# Designing a nanobody against a maltose acetyltransferase domain-containing protein

The target is a maltose acetyltransferase domain-containing protein from Lactobacillus intestinalis, and the sequence used may represent just one domain.

Target sequence: MDSDLEKMLAGQPHNPASPVLSQMSQLAHRLCRDYSLHTETDKVERDAILDKLFPDHKDGIHVQGPVNVDYGKFTHIGKEFFANFNFTVLDGASVTIGDNVCVGLM

The site combines a largely hydrophobic helical surface, loops rich in charged residues, and a little strand. The binder is a 117-residue nanobody, numbered sequentially rather than by an antibody scheme.

Starting nanobody: DVQLVESGGGVVQPGGSLRLSCVASGYSSDIFYAGWYRQAPGKEREKVAHIVGDTYIRYADSAKGRFTISRDESKNTVYLQMNSLRPEDTAAYYCRAELLTDYDDYWGQGTLVTVSS

Here is the predicted structure of the unmutated complex.
Amino acid sequence: MDSDLEKMLAGQPHNPASPVLSQMSQLAHRLCRDYSLHTETDKVERDAILDKLFPDHKDGIHVQGPVNVDYGKFTHIGKEFFANFNFTVLDGASVTIGDNVCVGLM
Amino acid sequence: DVQLVESGGGVVQPGGSLRLSCVASGYSSDIFYAGWYRQAPGKEREKVAHIVGDTYIRYADSAKGRFTISRDESKNTVYLQMNSLRPEDTAAYYCRAELLTDYDDYWGQGTLVTVSS
Repeated sequence: MDSDLEKMLAGQPHNPASPVLSQMSQLAHRLCRDYSLHTETDKVERDAILDKLFPDHKDGIHVQGPVNVDYGKFTHIGKEFFANFNFTVLDGASVTIGDNVCVGLM
Repeated sequence: DVQLVESGGGVVQPGGSLRLSCVASGYSSDIFYAGWYRQAPGKEREKVAHIVGDTYIRYADSAKGRFTISRDESKNTVYLQMNSLRPEDTAAYYCRAELLTDYDDYWGQGTLVTVSS
């Protein structure tokens, strides 16, 4: 495992510009951009992107978009998650979201 | 050139057990996500179980208590132990993976499980 990735996940000082971490964040950002290019009527395409971006999510996920993450992989999402506009998570450390959580409501 | 090869499917009587294996090869980083999906004839593919890293294991309600997902990092293999099998578990079973440092989906070709008397 990459040394800076190990340090990051352990909450230690690390280089976010390392080649491995840089590549991971760039790929995640591309997925986020792709997500914003689809409308809510493109449910199949949007769900496929969410599966790649947040591989550890349970059923009932809804993300209005835009979405912004550092990586996505280190965000763990429970059942019936609803995120309104501009959901942003900086998952340079593991982030856990429980069941029936709503984010970005007025 | 990531390849996932499933094995362990077959025909079994109700109440029986099968252990599916998914062997991964041709990758440049560790497997981060591994999951088992199934598709019965005329139905959409559905998730059965997944394991993320070492600590995040999830099961579909239909599999809970009967199926166990596990991995052996030394063999780059992900297992699905299926116990107390029922006719409704009859399906093609697929392994899905994501590597730690990329975001592409990798799928196996599937292994068939038939539960009938």

All structures and effects on binding described here come from computation, not laboratory measurement. Each variant edits the running best, initially the starting nanobody, and is compared with it.

## Variant 1

Problem: The binder's CDR3 residue Arg96 hydrogen-bonds to the backbone of target Asp51. Nearby, the binder's Tyr103 lies against target Met24, Leu27, Ala28, Leu31, Tyr71 and Lys73, hydrogen-bonding to the Met24 and Tyr71 backbones. What does R96T + Y103R do?

Solution: Predicted binding is much weaker, and no reliable complex emerges. Threonine may be too short to reach the target, and arginine may suit the hydrophobic patch poorly, but their effects cannot be separated here.

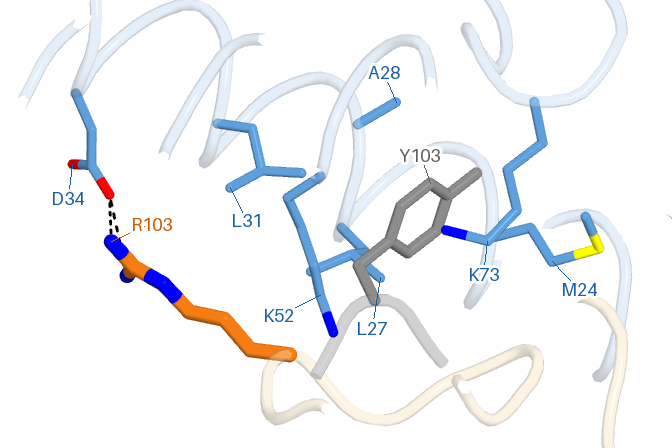
Y103R near target Met24, Leu27, Leu31 and Lys73, with the old side chain gray, the new one orange and target residues blue. In every panel, a dashed line is a polar contact in that particular model; some don't hold up in repeat predictions, and the text doesn't count them.

## Variant 2

Problem: In CDR2, the binder's His50 hydrogen-bonds to target Asp56. How does H50Q fare?

Solution: It is predicted to be very damaging, leaving the binding arrangement uncertain. Glutamine can also donate hydrogen bonds, so the rigid ring's geometry may be what matters.

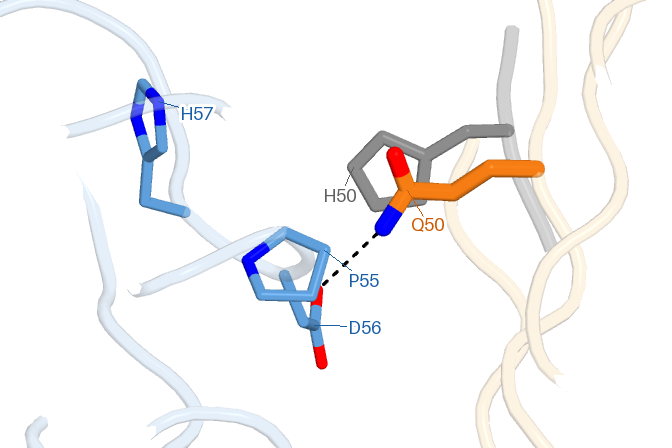
H50Q beside target Pro55, Asp56 and His57.

## Variant 3

Problem: The binder's Tyr103 combines packing on the helical patch with hydrogen bonds to the target's backbone. What follows from Y103F?

Solution: Predicted affinity falls sharply, with no dependable placement of the nanobody. Only the hydroxyl is removed, which suggests that this position needs polar anchoring as well as a ring.

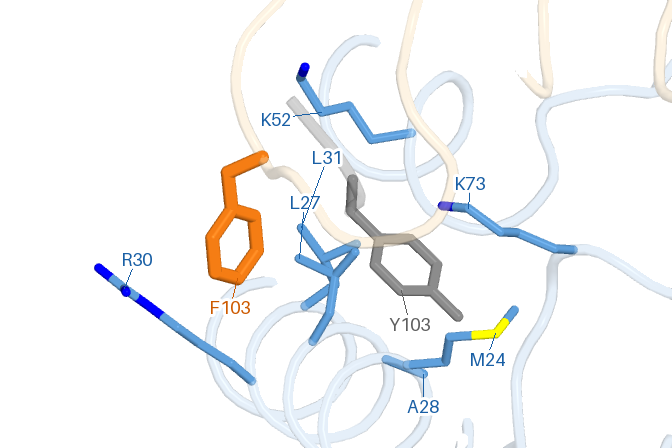
Y103F among target Met24, Leu27, Ala28 and Leu31.

## Variant 4

Problem: The binder's Tyr56, in CDR2, rests against target Asp56 and His76 and hydrogen-bonds to target Ser94. Does Y56R help or hurt?

Solution: The edit is expected to hurt, and the model settles on no clear complex. In this design, arginine may not make up for the tyrosine's packing and hydrogen bond.

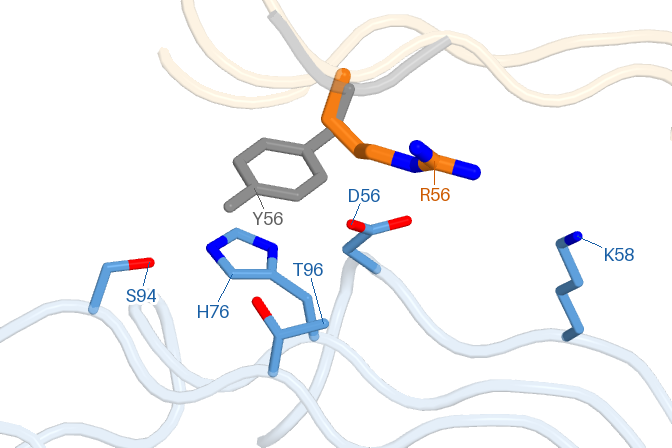
Y56R, with the designs superimposed, near target Asp56, His76 and Ser94.

## Variant 5

Problem: In CDR1, the binder's Tyr33 leans on target Pro55. What is the effect of Y33K?

Solution: Predicted binding is weaker, and the docking is uncertain. Aromatic rings pack well against proline, and a flexible, charged chain is probably a poor substitute.

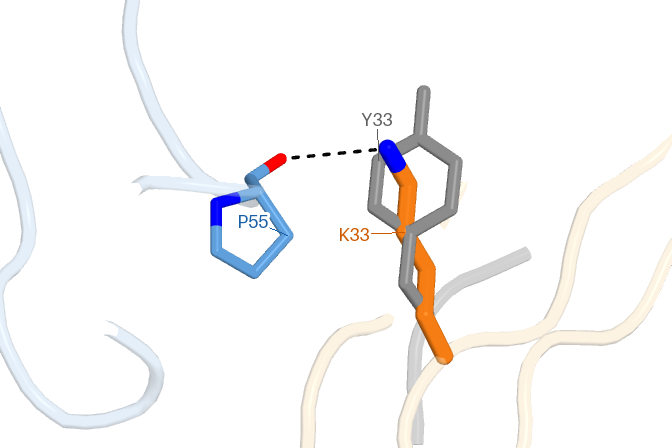
Y33K next to target Pro55.

## Variant 6

Problem: The binder's Tyr103 covers target Met24, Leu27, Ala28 and Leu31 and also touches Lys73. What does Y103R do alone?

Solution: Predicted affinity falls, though less than when R96T accompanies it, and no trustworthy complex results. A positive charge is probably unwelcome among hydrophobic side chains and beside a lysine.

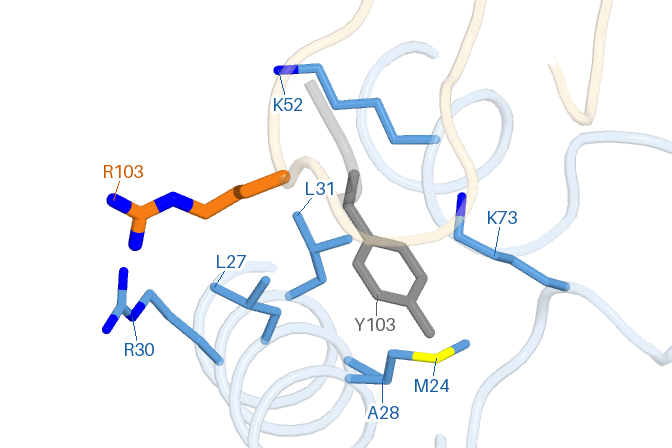
Y103R, with the designs superimposed, near target Met24, Leu27, Leu31 and Lys73.

## Variant 7

Problem: The binder's Tyr56 spans target Asp56, His76 and Ser94. How does Y56K compare?

Solution: It is predicted to be damaging, with no well-defined binding arrangement. A positive charge near an aspartate is apparently not enough to replace the ring's contacts.

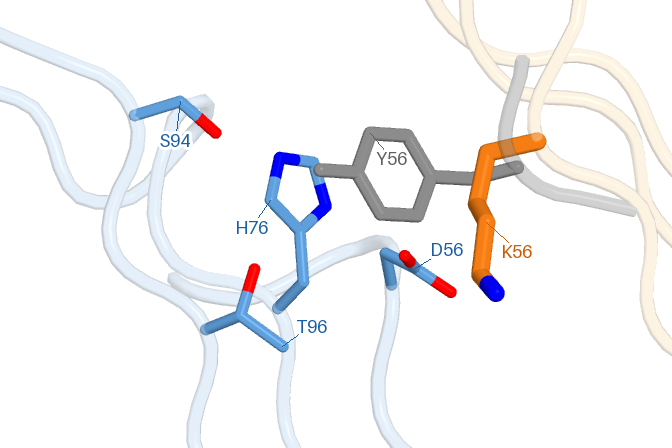
Y56K, with the designs superimposed, beside target Asp56, His76 and Ser94.

## Variant 8

Problem: The binder's Tyr33 meets the target at Pro55. What happens with the larger ring of Y33W?

Solution: Predicted binding is much weaker, and the nanobody cannot be placed with confidence. Tryptophan may be too bulky. Together with Y33K, this suggests that both size and chemistry are constrained.

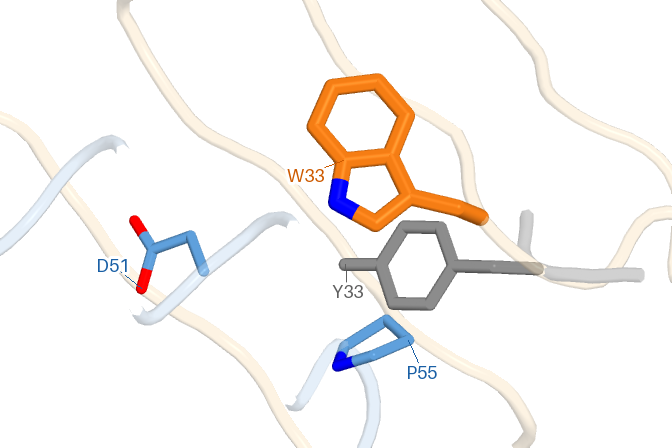
Y33W near target Asp51 and Pro55.

## Variant 9

Problem: The binder's Glu98, in CDR3, packs against target Lys52 and Pro55 and forms a salt bridge with target Lys73. What does E98I do?

Solution: Predicted affinity rises, and this variant becomes the running best. Ile98 keeps only the Pro55 contact, while the backbone of the binder's Leu100 gains a hydrogen bond to target Lys73. Hydrophobic packing and a backbone bond plausibly outweigh a salt bridge that is costly to shield from water.

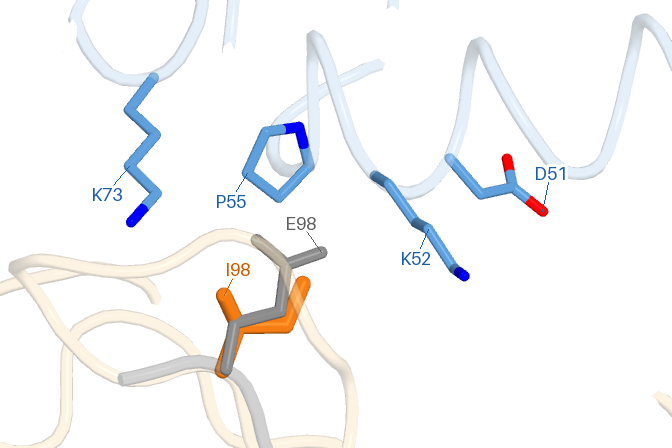
E98I among target Lys52, Pro55 and Lys73.

## Variant 10

Problem: The binder's Phe32, in CDR1, touches target Pro55, Lys73 and Phe74. With E98I in place, how does F32V fare?

Solution: It is expected to hurt badly. The nanobody shifts, and Val32 meets target Met24 instead. The binder's His50, Val52 and Tyr56 all lose target Asp56, which now pairs with framework Lys47. The large ring probably holds the binder in register.

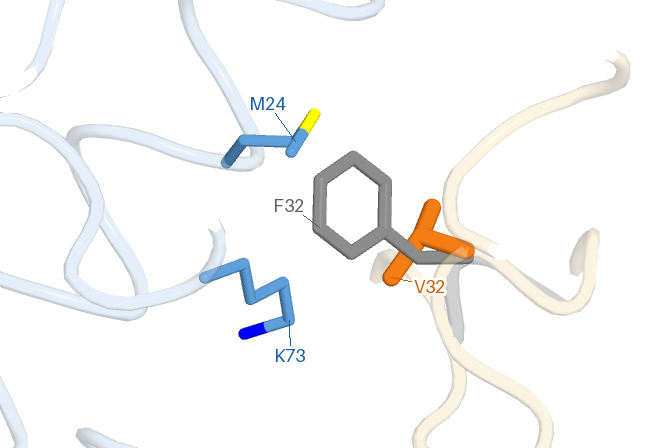
F32V, with the designs superimposed, near target Met24 and Lys73.

## Variant 11

Problem: The binder's Arg58, in CDR2, forms a salt bridge with target Asp56 and lies against the like-charged target Lys58. What is the result of R58K?

Solution: Predicted affinity drops steeply, and no credible complex is found. Charge is conserved, so the loss may concern arginine's broad, flat end, which offers more packing surface and hydrogen-bonding options.

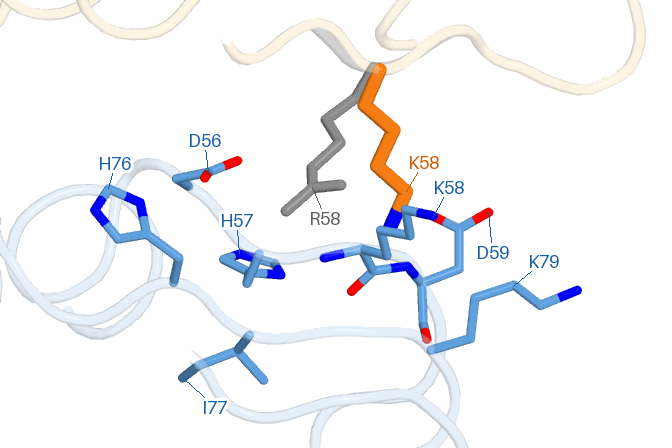
R58K, with the designs superimposed, near target Asp56, Lys58 and Asp59.

## Variant 12

Problem: In the running best, which carries E98I, the binder's Tyr56 packs against target Asp56 and His76. What does Y56R do here?

Solution: It is predicted to be advantageous and joins E98I in the running best. Arg56 both packs on and hydrogen-bonds to target His76, although framework Lys64 now approaches the like-charged target Lys79.

The same edit is expected to hurt in variant 4, so context matters. One possible reason is that, with E98I present, the tyrosine no longer bonds to target Ser94 and is cheaper to replace.

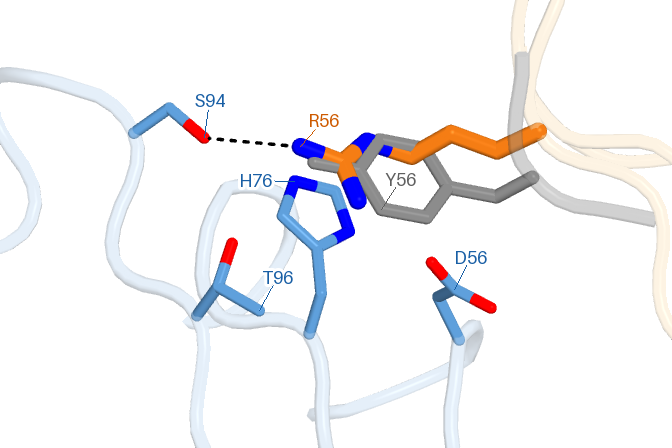
Y56R beside target Asp56, His76 and Ser94.

## Variant 13

Problem: The binder's Tyr103 still covers the helical patch and hydrogen-bonds to the backbone of target Tyr71. How does Y103T, which keeps a hydroxyl, perform?

Solution: Predicted binding is far weaker. Thr103 reaches only target Leu27. Despite some new packing elsewhere, the binder's Leu99 and Leu100 lose their backbone bonds to target Lys73, and its Arg96 loses the bond to target Asp51. The tyrosine seems to brace much of CDR3.

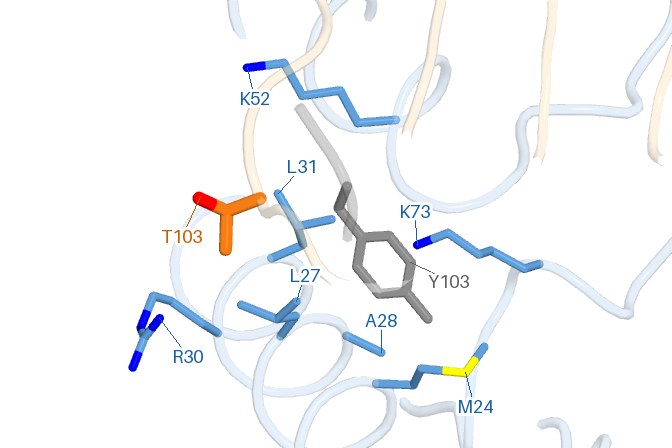
Y103T near target Met24, Leu27, Leu31 and Lys73.

## Variant 14

Problem: The binder's Ile98 sits against target Pro55. What comes of I98V?

Solution: The edit is expected to hurt. Val98 loses Pro55 and only grazes target Lys73. Being one carbon shorter, it probably cannot span the gap.

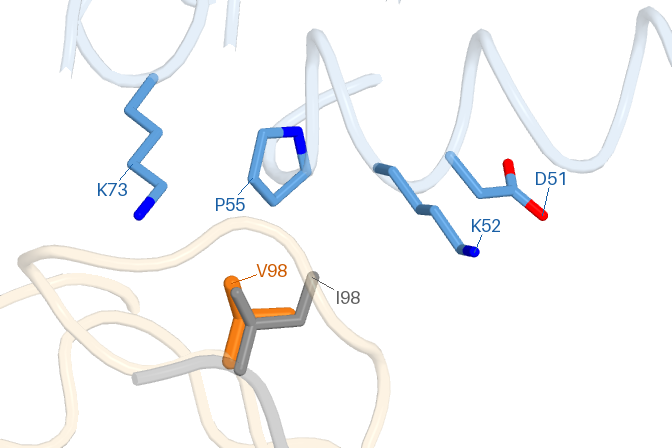
I98V near target Pro55 and Lys73.

## Variant 15

Problem: The binder's Phe32 contacts target Pro55, Lys73 and Phe74, while its Tyr103 occupies the helical patch. What does F32P + Y103R do?

Solution: The pair is predicted to be severely damaging and yields no reliable structure of the complex. Removing both aromatic anchors is a likely cause, though the share of each is unknown.

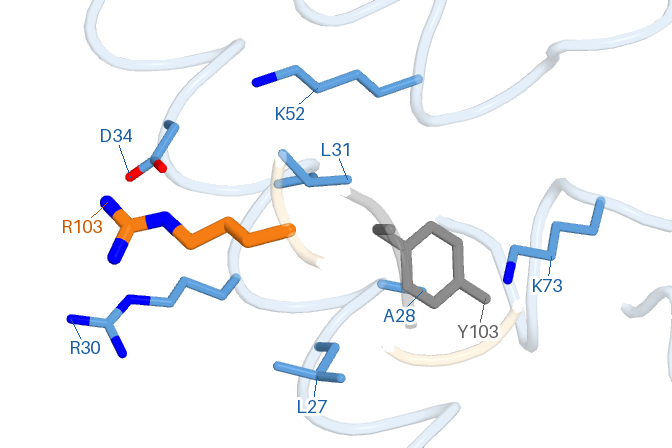
Y103R, with the designs superimposed, near target Leu27, Leu31 and Lys73.

## Variant 16

Problem: The binder's Arg96 touches target Asp51 and bonds to its backbone. The binder's Leu100 packs on target Leu5, with a backbone bond to target Lys73. How does R96Y + L100F fare?

Solution: Predicted affinity falls greatly, and the docking becomes uncertain. A lost hydrogen bond or crowding by either new ring could be responsible, and neither edit is tested alone.

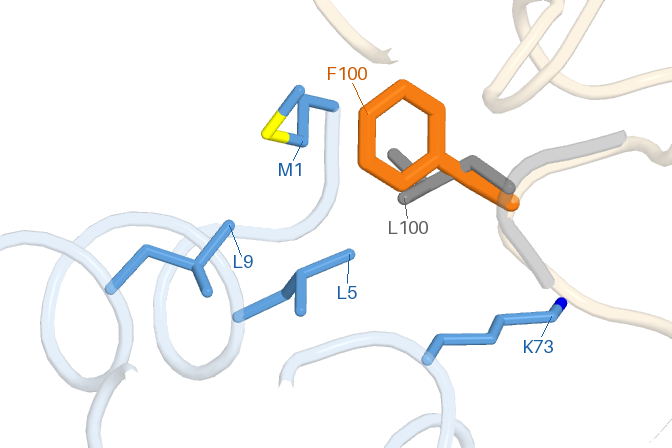
L100F near target Met1, Leu5 and Lys73.

## Variant 17

Problem: The binder's Arg56 packs against target His76 and hydrogen-bonds to it. What is the effect of R56N?

Solution: Predicted binding is much weaker. Asn56 hydrogen-bonds to target Asp56 and His76 but loses the packing, and framework Lys64 moves away from target Lys79. These contacts do not readily explain so large a drop, though the longer side chain's packing may matter.

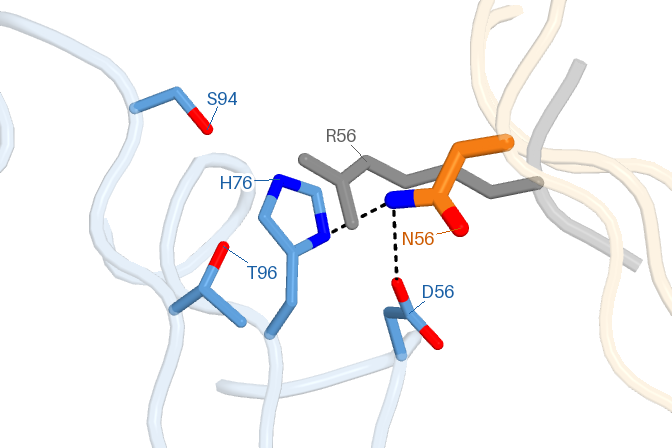
R56N between target Asp56 and His76.

## Variant 18

Problem: The binder's Thr101, in CDR3, touches target Met24, as does its Tyr103 in the helical patch. What follows from T101P + Y103Q?

Solution: Together they are expected to hurt greatly, and no convincing complex forms. Glutamine lacks the ring and proline could distort the loop, but neither can be singled out.

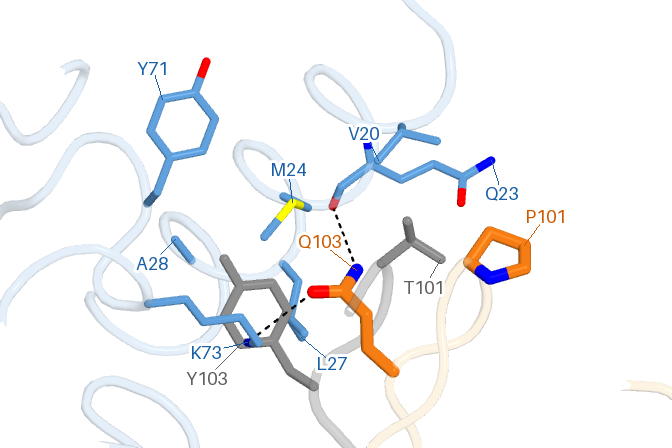
T101P + Y103Q near target Val20, Met24, Leu27 and Tyr71.

## Variant 19

Problem: The binder's Arg58 pairs with target Asp56 while lying against target Lys58, and its Thr101 touches target Met24. What does R58Y + T101Y do?

Solution: Predicted affinity rises, and both edits enter the running best. The binder's Tyr58 packs on target Lys58 and Asp59 and hydrogen-bonds to Asp59, while its His50 adds packing on target Asp56. The binder's Tyr101 lies against target Asp2, Leu5 and Val20 and bonds to the Asp2 backbone.

Relief of charge repulsion and broader packing could both contribute, but the credit cannot be divided.

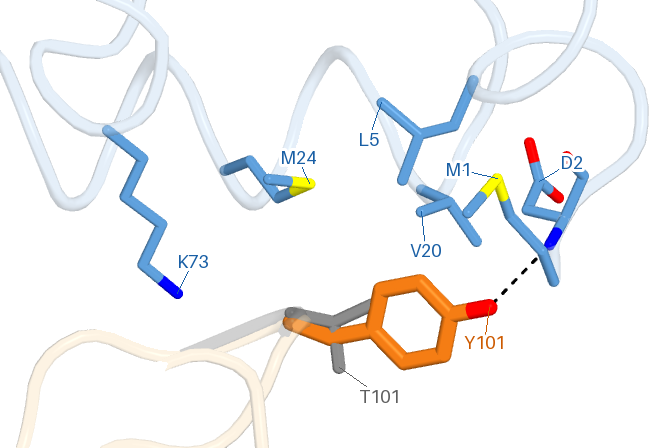
T101Y among target Asp2, Leu5, Val20 and Met24.

## The best design

The best design overall is variant 19, carrying Y56R + R58Y + E98I + T101Y. Its predicted binding is much stronger than the starting nanobody's, and its interface is modelled with confidence.

Final sequence: DVQLVESGGGVVQPGGSLRLSCVASGYSSDIFYAGWYRQAPGKEREKVAHIVGDTRIYYADSAKGRFTISRDESKNTVYLQMNSLRPEDTAAYYCRAILLYDYDDYWGQGTLVTVSS

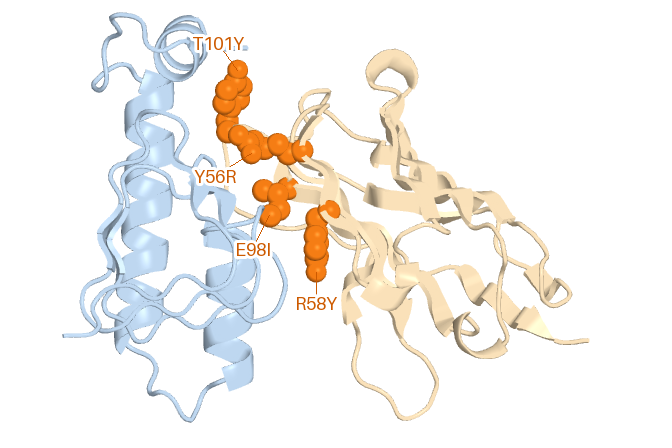
The final complex, with the target pale blue, the binder pale orange and side chains that differ from the start as orange spheres.

## What this target wants

On the target's helical patch, the predictions favor tyrosine at binder position 103, supplying both a ring and a far-reaching hydroxyl. Around target Pro55, they favor binder Phe32, Tyr33 and Ile98, whose sizes appear closely matched to the space. Target Lys73 is best met by hydrogen bonds from the CDR3 backbone, with no need for a salt bridge. Binder Arg96 and Leu100 are worth keeping, though they are changed only in paired edits.

Along the target's Asp56 to Asp59 loop and neighboring strand, the predictions favor binder His50 and, with Ile98 present, Arg56 against target His76. Tyrosines at binder positions 58 and 101 are favored as a pair, each combining packing with a hydrogen bond.

The predictions argue against shrinking binder residues 32, 56, 98 or 103, placing tryptophan or lysine at 33, or putting a positive charge on the hydrophobic patch. They also warn against assuming that similar residues are interchangeable: Y103F, H50Q and R58K are all expected to hurt greatly.